Mutations in a nanobody designed against bacterioferritin

Target, bacterioferritin: MKDVQKTIQFLQKAATRLSAVALNHKIASKIFESQGFSKLAEKYAEHSASEMGFVEQFYERILDLDGEIQQEAVPAEQVPHDVEAYFQYDLQVSLDGVPQIEAAINSGIFDITTLELMKAYYQDEEEDLNWTKAQLDLIKLIGKQNYLVNQL

Starting nanobody, numbered sequentially along the chain: EVQLLESGGGLVQPGGSLRLSCAASGFNIEDDNMYWVRQAPGKGPEWVSTIWAIDGGTYYADSVKGRFTISRDNSKNTLYLQMNSLRAEDTAVYYCAKADILTPPGQYDYRGQGTLVTVSS

Here is the predicted structure of the unmutated complex.
Amino acid sequence: MKDVQKTIQFLQKAATRLSAVALNHKIASKIFESQGFSKLAEKYAEHSASEMGFVEQFYERILDLDGEIQQEAVPAEQVPHDVEAYFQYDLQVSLDGVPQIEAAINSGIFDITTLELMKAYYQDEEEDLNWTKAQLDLIKLIGKQNYLVNQL
Amino acid sequence: EVQLLESGGGLVQPGGSLRLSCAASGFNIEDDNMYWVRQAPGKGPEWVSTIWAIDGGTYYADSVKGRFTISRDNSKNTLYLQMNSLRAEDTAVYYCAKADILTPPGQYDYRGQGTLVTVSS
Repeated sequence: MKDVQKTIQFLQKAATRLSAVALNHKIASKIFESQGFSKLAEKYAEHSASEMGFVEQFYERILDLDGEIQQEAVPAEQVPHDVEAYFQYDLQVSLDGVPQIEAAINSGIFDITTLELMKAYYQDEEEDLNWTKAQLDLIKLIGKQNYLVNQL
Repeated sequence: EVQLLESGGGLVQPGGSLRLSCAASGFNIEDDNMYWVRQAPGKGPEWVSTIWAIDGGTYYADSVKGRFTISRDNSKNTLYLQMNSLRAEDTAVYYCAKADILTPPGQYDYRGQGTLVTVSS
């Protein structure tokens, strides 16, 4: 059963969570840039910008549904400075989040416009999960130092 | 005010069973992800089980999979953990916790004192 109030609630929590993730990725981008890993820095800057793009769409959708947007508190987070440790952290965030997005999509609460937005969000998050997993797999195959040389 | 009150712990023989309860107030447990977390003496917190707000899906740590069952009764605003085939390594203080949907791992909201489970011969 479609439910506009639950839709607004989910959009709000997704916006809060995803804006925190976008900030975490921006911080990681600056850390990797300072370490000389320019390709990783650019990749995470792109992730951060894309995620903020979805946050803006979530806000717009909340307003289109006659909801109100709140700026919610988020707990402080650590940002691992080691590349491999950061990938493992980021992979775990995705492994916890992606199935929850899928469950919300399958719950039947979203109107058709919100459903299409959530599917796009899911696809973007699954792509990021797969990318992060591929980086960790590559580290296993070629070694951390060889991997990092390729990220300069 | 959000409150979580754990109960049902006690002393039990290996192979025994216990059912833990977590009475919630100040929020509806169906709206948040709910967790059981345990802390053995001298160790850090260990995630045990999750039930999701969105669809009621349940998840378990490998160490307890097949032995423990998380459930909730939304009409009583109460979370449960059925623990079967208990082992000495299950000895810990058990806490229930809540978090908003999509919250990253380890950012649980603990409000109670926990309930002690001791598994000993």

All structures and binding effects described here are computed predictions, not measurements.

(1) The first mutant combines I54W, D100Y and L102Y. In the starting parent, Ile54 of CDR2 rests against target Phe10, Gln100, Ala103 and Ala104. In CDR3, Asp100 forms a salt bridge with target Lys13, while Leu102 contacts target Ala14, Arg17, Gly97 and Gln100, with a backbone hydrogen bond to the last. The combination is predicted to be strongly deleterious, and no reliable binding geometry emerges. Crowding by the aromatic rings or loss of the charge pair could be responsible.

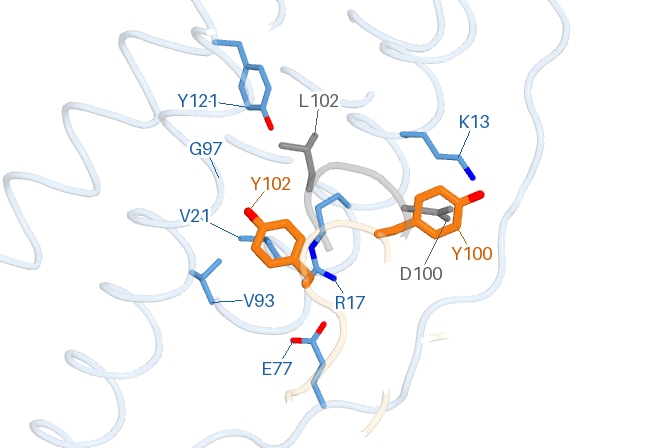
L102Y and D100Y are overlaid on the parent's pose near target Lys13, Arg17 and Tyr121, with old side chains gray, new ones orange and target residues blue. In every panel, a dashed line is a polar contact in that particular model; the text goes by what most predictions agree on, which may be fewer bonds.

(2) D100R reverses the charge of the binder aspartate paired with target Lys13. Predicted binding falls sharply. The mutant cannot be placed with confidence, plausibly because an attraction to the lysine becomes a repulsion.

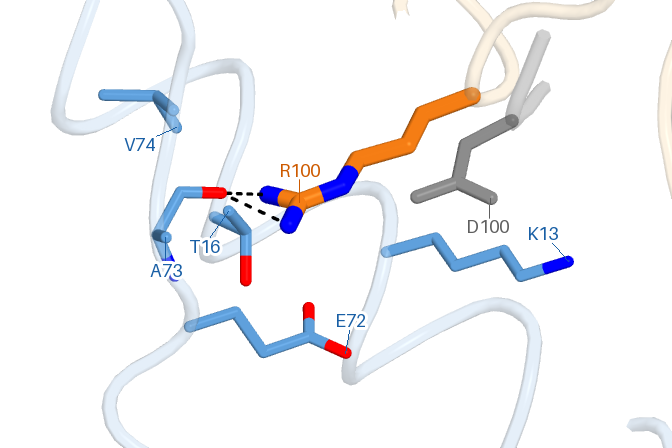
D100R is shown with target Lys13, Thr16 and Glu72.

(3) I54D puts a carboxylate where the binder's isoleucine meets target Phe10, Gln100, Ala103 and Ala104. The modelled interaction gets much weaker, leaving no dependable pose. Burying a charge against this mostly nonpolar patch probably costs hydration without supplying a compensating partner.

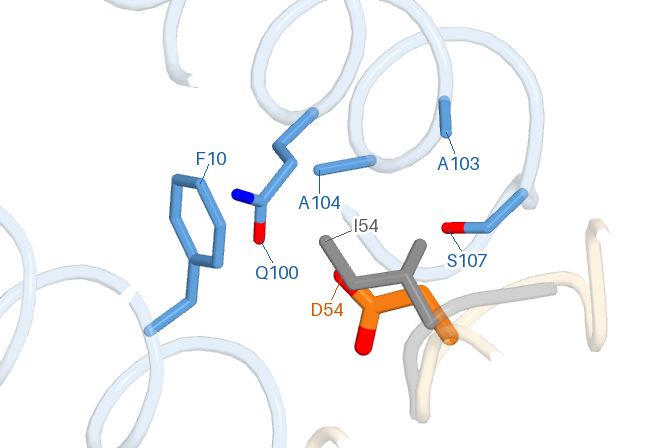
I54D is overlaid on the parent's pose beside target Phe10, Ala103 and Ala104.

(4) Q107H replaces a CDR3 glutamine lying against target loop residues Pro75 and Glu77. The mutation is predicted to be neutral, and the parent is retained. The histidine only grazes target Glu77, suggesting that close packing on this loop contributes little.

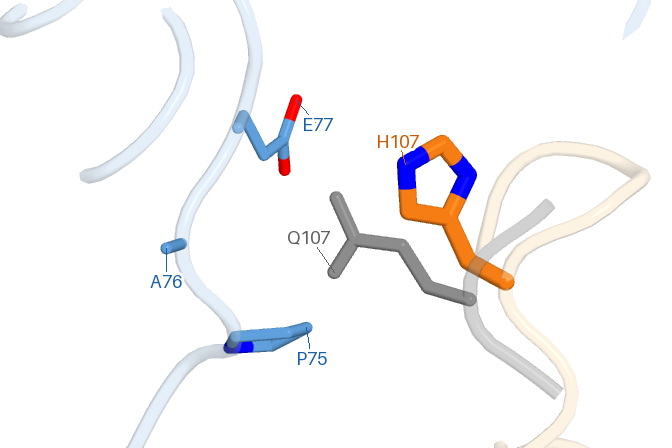
Q107H is shown with target Pro75, Ala76 and Glu77.

(5) I54L exchanges the binder isoleucine facing target Phe10, Gln100, Ala103 and Ala104 for its isomer. This is predicted to diminish binding, and the resulting pose is uncertain. Leucine is similarly hydrophobic but branches farther from the backbone, so shape appears to matter here as well as polarity.

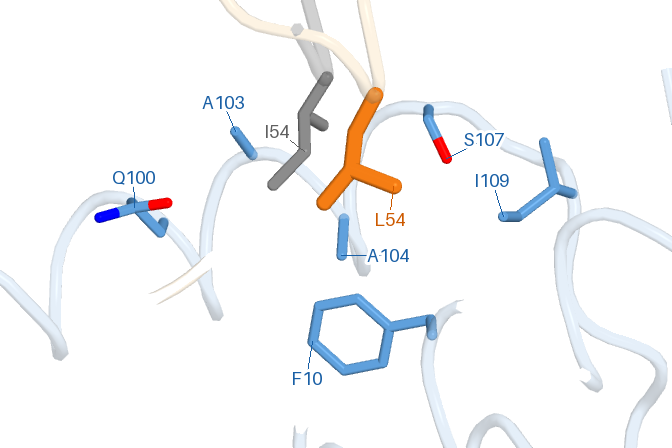
I54L is shown with target Phe10, Ala103, Ala104 and Ile109.

(6) I54S substitutes a small hydroxyl side chain for the same isoleucine, next to target Phe10 and the neighbouring alanines. A large loss of binding is predicted, with no well-defined complex. Serine presumably leaves the patch poorly covered, consistent with both polar replacements faring worse than leucine.

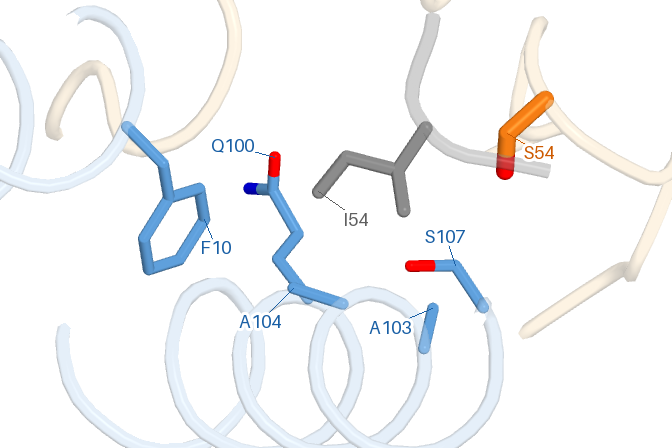
I54S is shown with target Phe10, Gln100, Ala103 and Ala104.

(7) N33G, L102W and Q107H are introduced together. Asn33 of CDR1 hydrogen-bonds to target Gln100, binder Leu102 sits among target Ala14, Arg17, Gly97 and Gln100, and binder Gln107 touches target Pro75 and Glu77. The set is predicted to be highly deleterious, and its contacts cannot be assigned reliably. Since Q107H alone is neutral, the likelier causes are the lost asparagine hydrogen bond or an indole too large for its site.

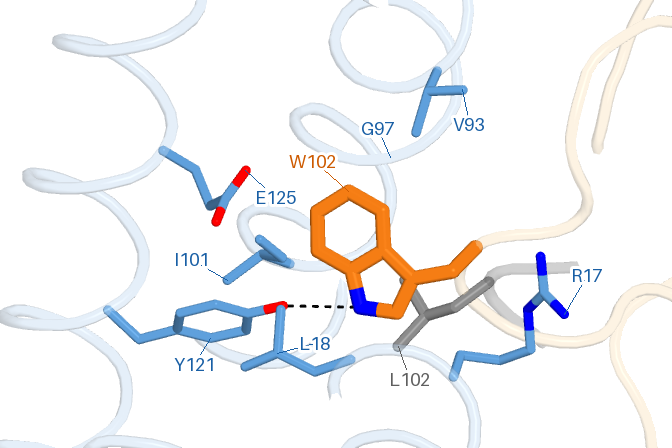
L102W is shown with target Arg17, Gly97, Ile101 and Tyr121.

(8) I101Y alters a CDR3 isoleucine that touches target Phe10 and Lys13. The mutation is predicted to boost binding, and this mutant becomes the parent. Tyrosine keeps both neighbours and also reaches target Gln9, so the gain may come from covering more of that helix.

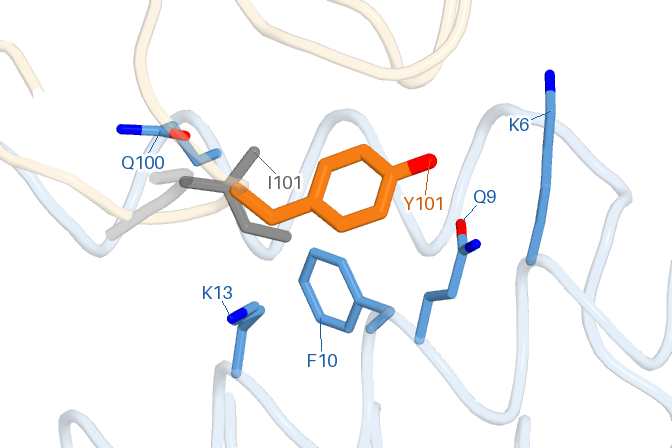
I101Y is shown with target Gln9, Phe10 and Lys13.

(9) The next mutant carries N28T, W52F and P105R. Binder Asn28 has no persistent target contact, Trp52 covers target Pro99, Gln100 and Ala103, and Pro105 leans on target Asp96. The modelled interaction gets stronger, and all three mutations are carried forward. Thr28 likewise makes no lasting contact, and Phe52 keeps the tryptophan's partners. Arg105 adds a salt bridge and a backbone hydrogen bond with target Asp96, while binder Gln107 gains a hydrogen bond to target Arg17. The new charge pair is a plausible explanation, although its effect is not isolated.

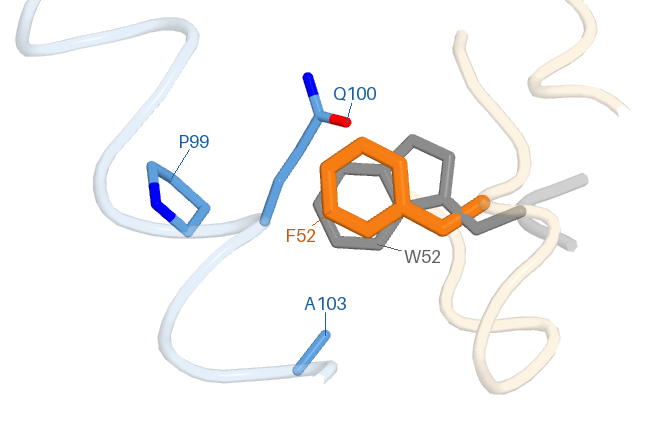
W52F is shown with target Pro99, Gln100 and Ala103.

(10) D55S removes the charge from a CDR2 residue that only brushes target Ala103. It is predicted to diminish binding greatly and is not kept. Ser55 settles against target Ala104 and the nanobody shifts: binder Ile54 leaves target Ala103, Ala104 and Ile109 for Lys6 and Gln9, and binder Glu30 forms a salt bridge with target Lys6. In this parent, the new contacts apparently fail to make up for the lost nonpolar packing.

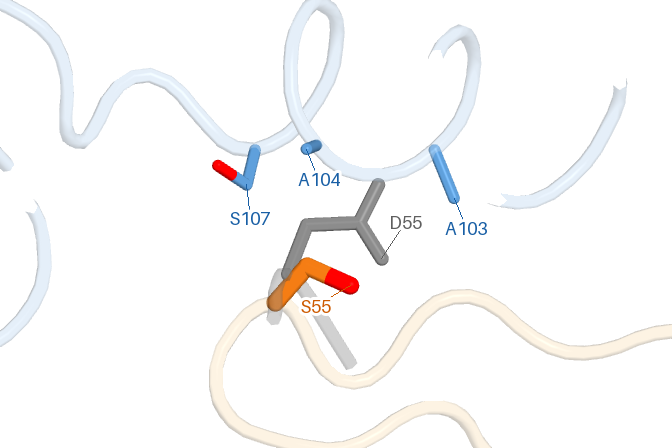
D55S is shown near target Ala103, Ala104 and Ser107, with the parent overlaid on the mutant's pose.

(11) D109Q neutralizes a CDR3 aspartate that makes no sustained contact with the target. The change is predicted to be deleterious. Glutamine does not engage the target either, so the contacts do not explain the result.

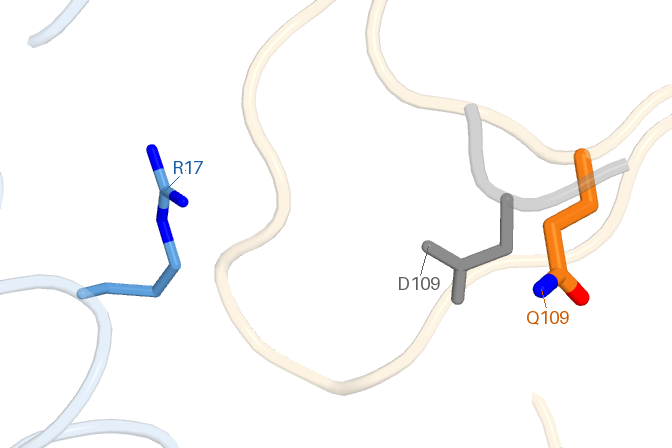
D109Q is shown with target Arg17.

(12) T58P and L102F accompany the reversion Y101I. Binder Thr58 lacks a regular target partner, Tyr101 contacts target Gln9, Phe10 and Lys13, and Leu102 now touches target Phe10, Ala14 and Gln100. The modelled interaction gets weaker, so the parent stays. Pro58 remains unengaged, and binder Ile101 does not reach target Gln9. Phe102 keeps the backbone hydrogen bond to target Gln100 and adds target Lys13, Arg17 and Ile101 as neighbours, but binder Gln107 loses its hydrogen bonds to target Arg17 and Glu77. These losses may outweigh the extra packing, and the proline could also strain CDR2.

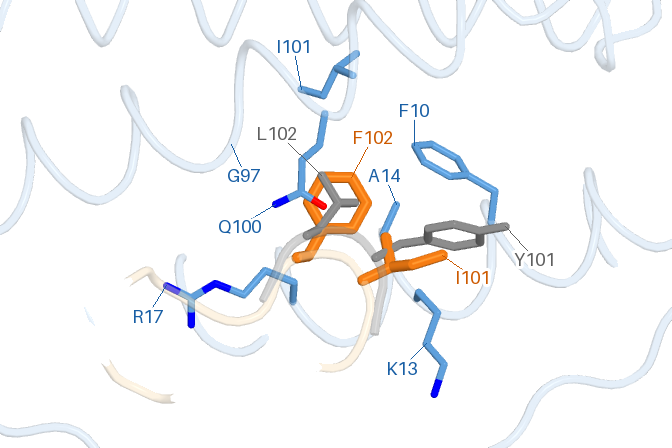
L102F and Y101I are shown with target Phe10, Lys13, Arg17 and Gln100.

(13) I54Y, Y101M and P104W change both CDR2 and CDR3. In the parent, Ile54 contacts target Ala103, Ala104 and Ile109, Tyr101 lies along target Gln9, Phe10 and Lys13, and Pro104 meets target Arg17. Computed binding drops steeply, and no trustworthy pose is found. The larger rings may not fit, or losing the proline may loosen CDR3, but the mutations' effects cannot be separated.

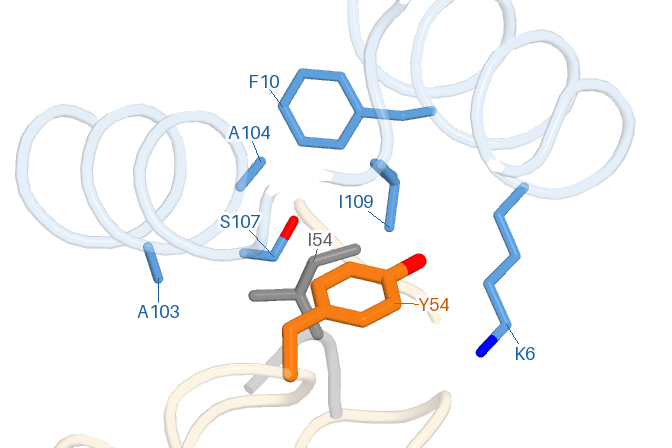
I54Y is shown with target Phe10, Ala103, Ala104 and Ile109.

(14) Y101I and L102F are now combined with R105P. Binder Tyr101 touches target Gln9, Phe10 and Lys13, Leu102 touches target Phe10, Ala14 and Gln100, and Arg105 pairs with target Asp96. The combination is predicted to be deleterious and is discarded. Phe102 again makes broad contact, but binder Ile101 trades target Gln9 for Gln100, and Pro105 merely skims target Asp96, without the salt bridge or backbone hydrogen bond. Binder Gln107 again loses its hydrogen bonds. Added aromatic packing seems a poor substitute for these polar interactions.

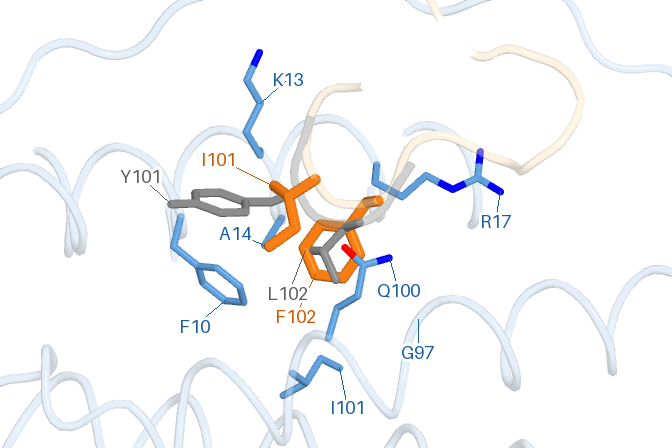
L102F and Y101I are shown with target Phe10, Ala14, Arg17 and Gly97.

(15) D55S, Y59M and Y101I are made together. Binder Asp55 lightly touches target Ala103, Tyr59 has no stable target contact, and Tyr101 rests on target Gln9, Phe10 and Lys13. The set is predicted to be strongly beneficial, and all three mutations are kept. Ser55 contacts target Ala103, Met59 reaches target Pro99, and binder Ile101 fits among target Phe10, Lys13, Ala14 and Gln100. Binder Ile54 leaves target Ala103, Ala104 and Ile109 to lie against Lys6, Gln9 and Phe10. In CDR1, Glu30 gains a salt bridge with target Lys6, and Asp31 gains a hydrogen bond to target Gln9 and a backbone one to Lys13. D55S alone gives a similar rearrangement with the opposite outcome. Perhaps the smaller residue at binder position 101 lets CDR1 approach the helix while methionine adds nonpolar contact, but no single mutation can be credited.

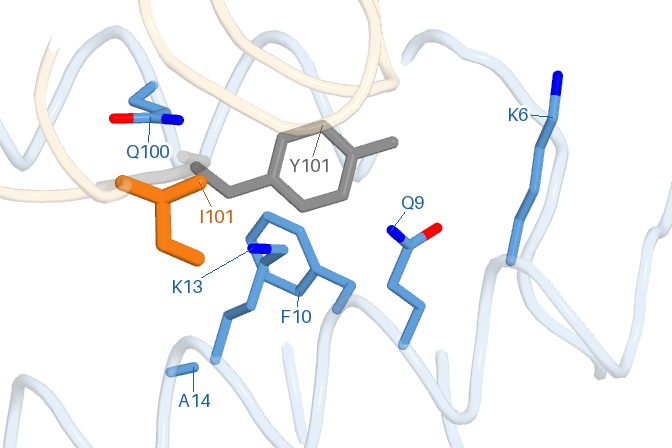
Y101I is shown with target Gln9, Phe10, Lys13, Ala14 and Gln100.

The best design overall is mutant 15, which is predicted to bind far more strongly than the starting nanobody. It carries N28T, W52F, D55S, Y59M and P105R, with position 101 restored to isoleucine.

Final sequence: EVQLLESGGGLVQPGGSLRLSCAASGFTIEDDNMYWVRQAPGKGPEWVSTIFAISGGTMYADSVKGRFTISRDNSKNTLYLQMNSLRAEDTAVYYCAKADILTPRGQYDYRGQGTLVTVSS

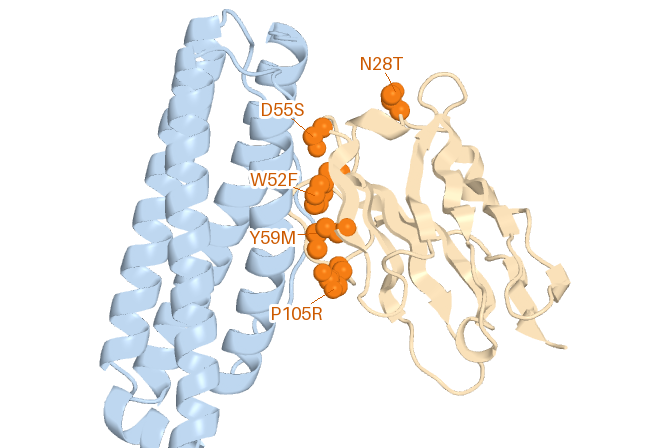
The final complex is shown with the target pale blue, the binder pale orange and side chains that differ from the start as orange spheres.

The predictions favor a binder with a closely fitted nonpolar centre and complementary charges around it. Binder Ile54, Ile101 and Leu102 cover the helical surface around target Phe10, Ala14 and Gln100, while Phe52, Met59 and the small Ser55 cover the area around target Pro99 and Ala103. Target Gln100 also takes hydrogen bonds from binder Asn33 and, through the backbone, Leu102. Acidic CDR1 residues suit the target's lysines, with Glu30 pairing with Lys6 and Asp32 with Lys13, whereas target Asp96 is matched by binder Arg105.

The predictions disfavor polar or differently branched side chains at binder position 54, arginine at 100 and glutamine at 109. Every mutant with an aromatic residue at 54 or 102 also loses predicted binding, although always alongside other mutations. Binder positions 55, 59 and 101 are best chosen together: Ser55 is disfavored with tyrosines at the other two, yet belongs to the most favored design when they are methionine and isoleucine.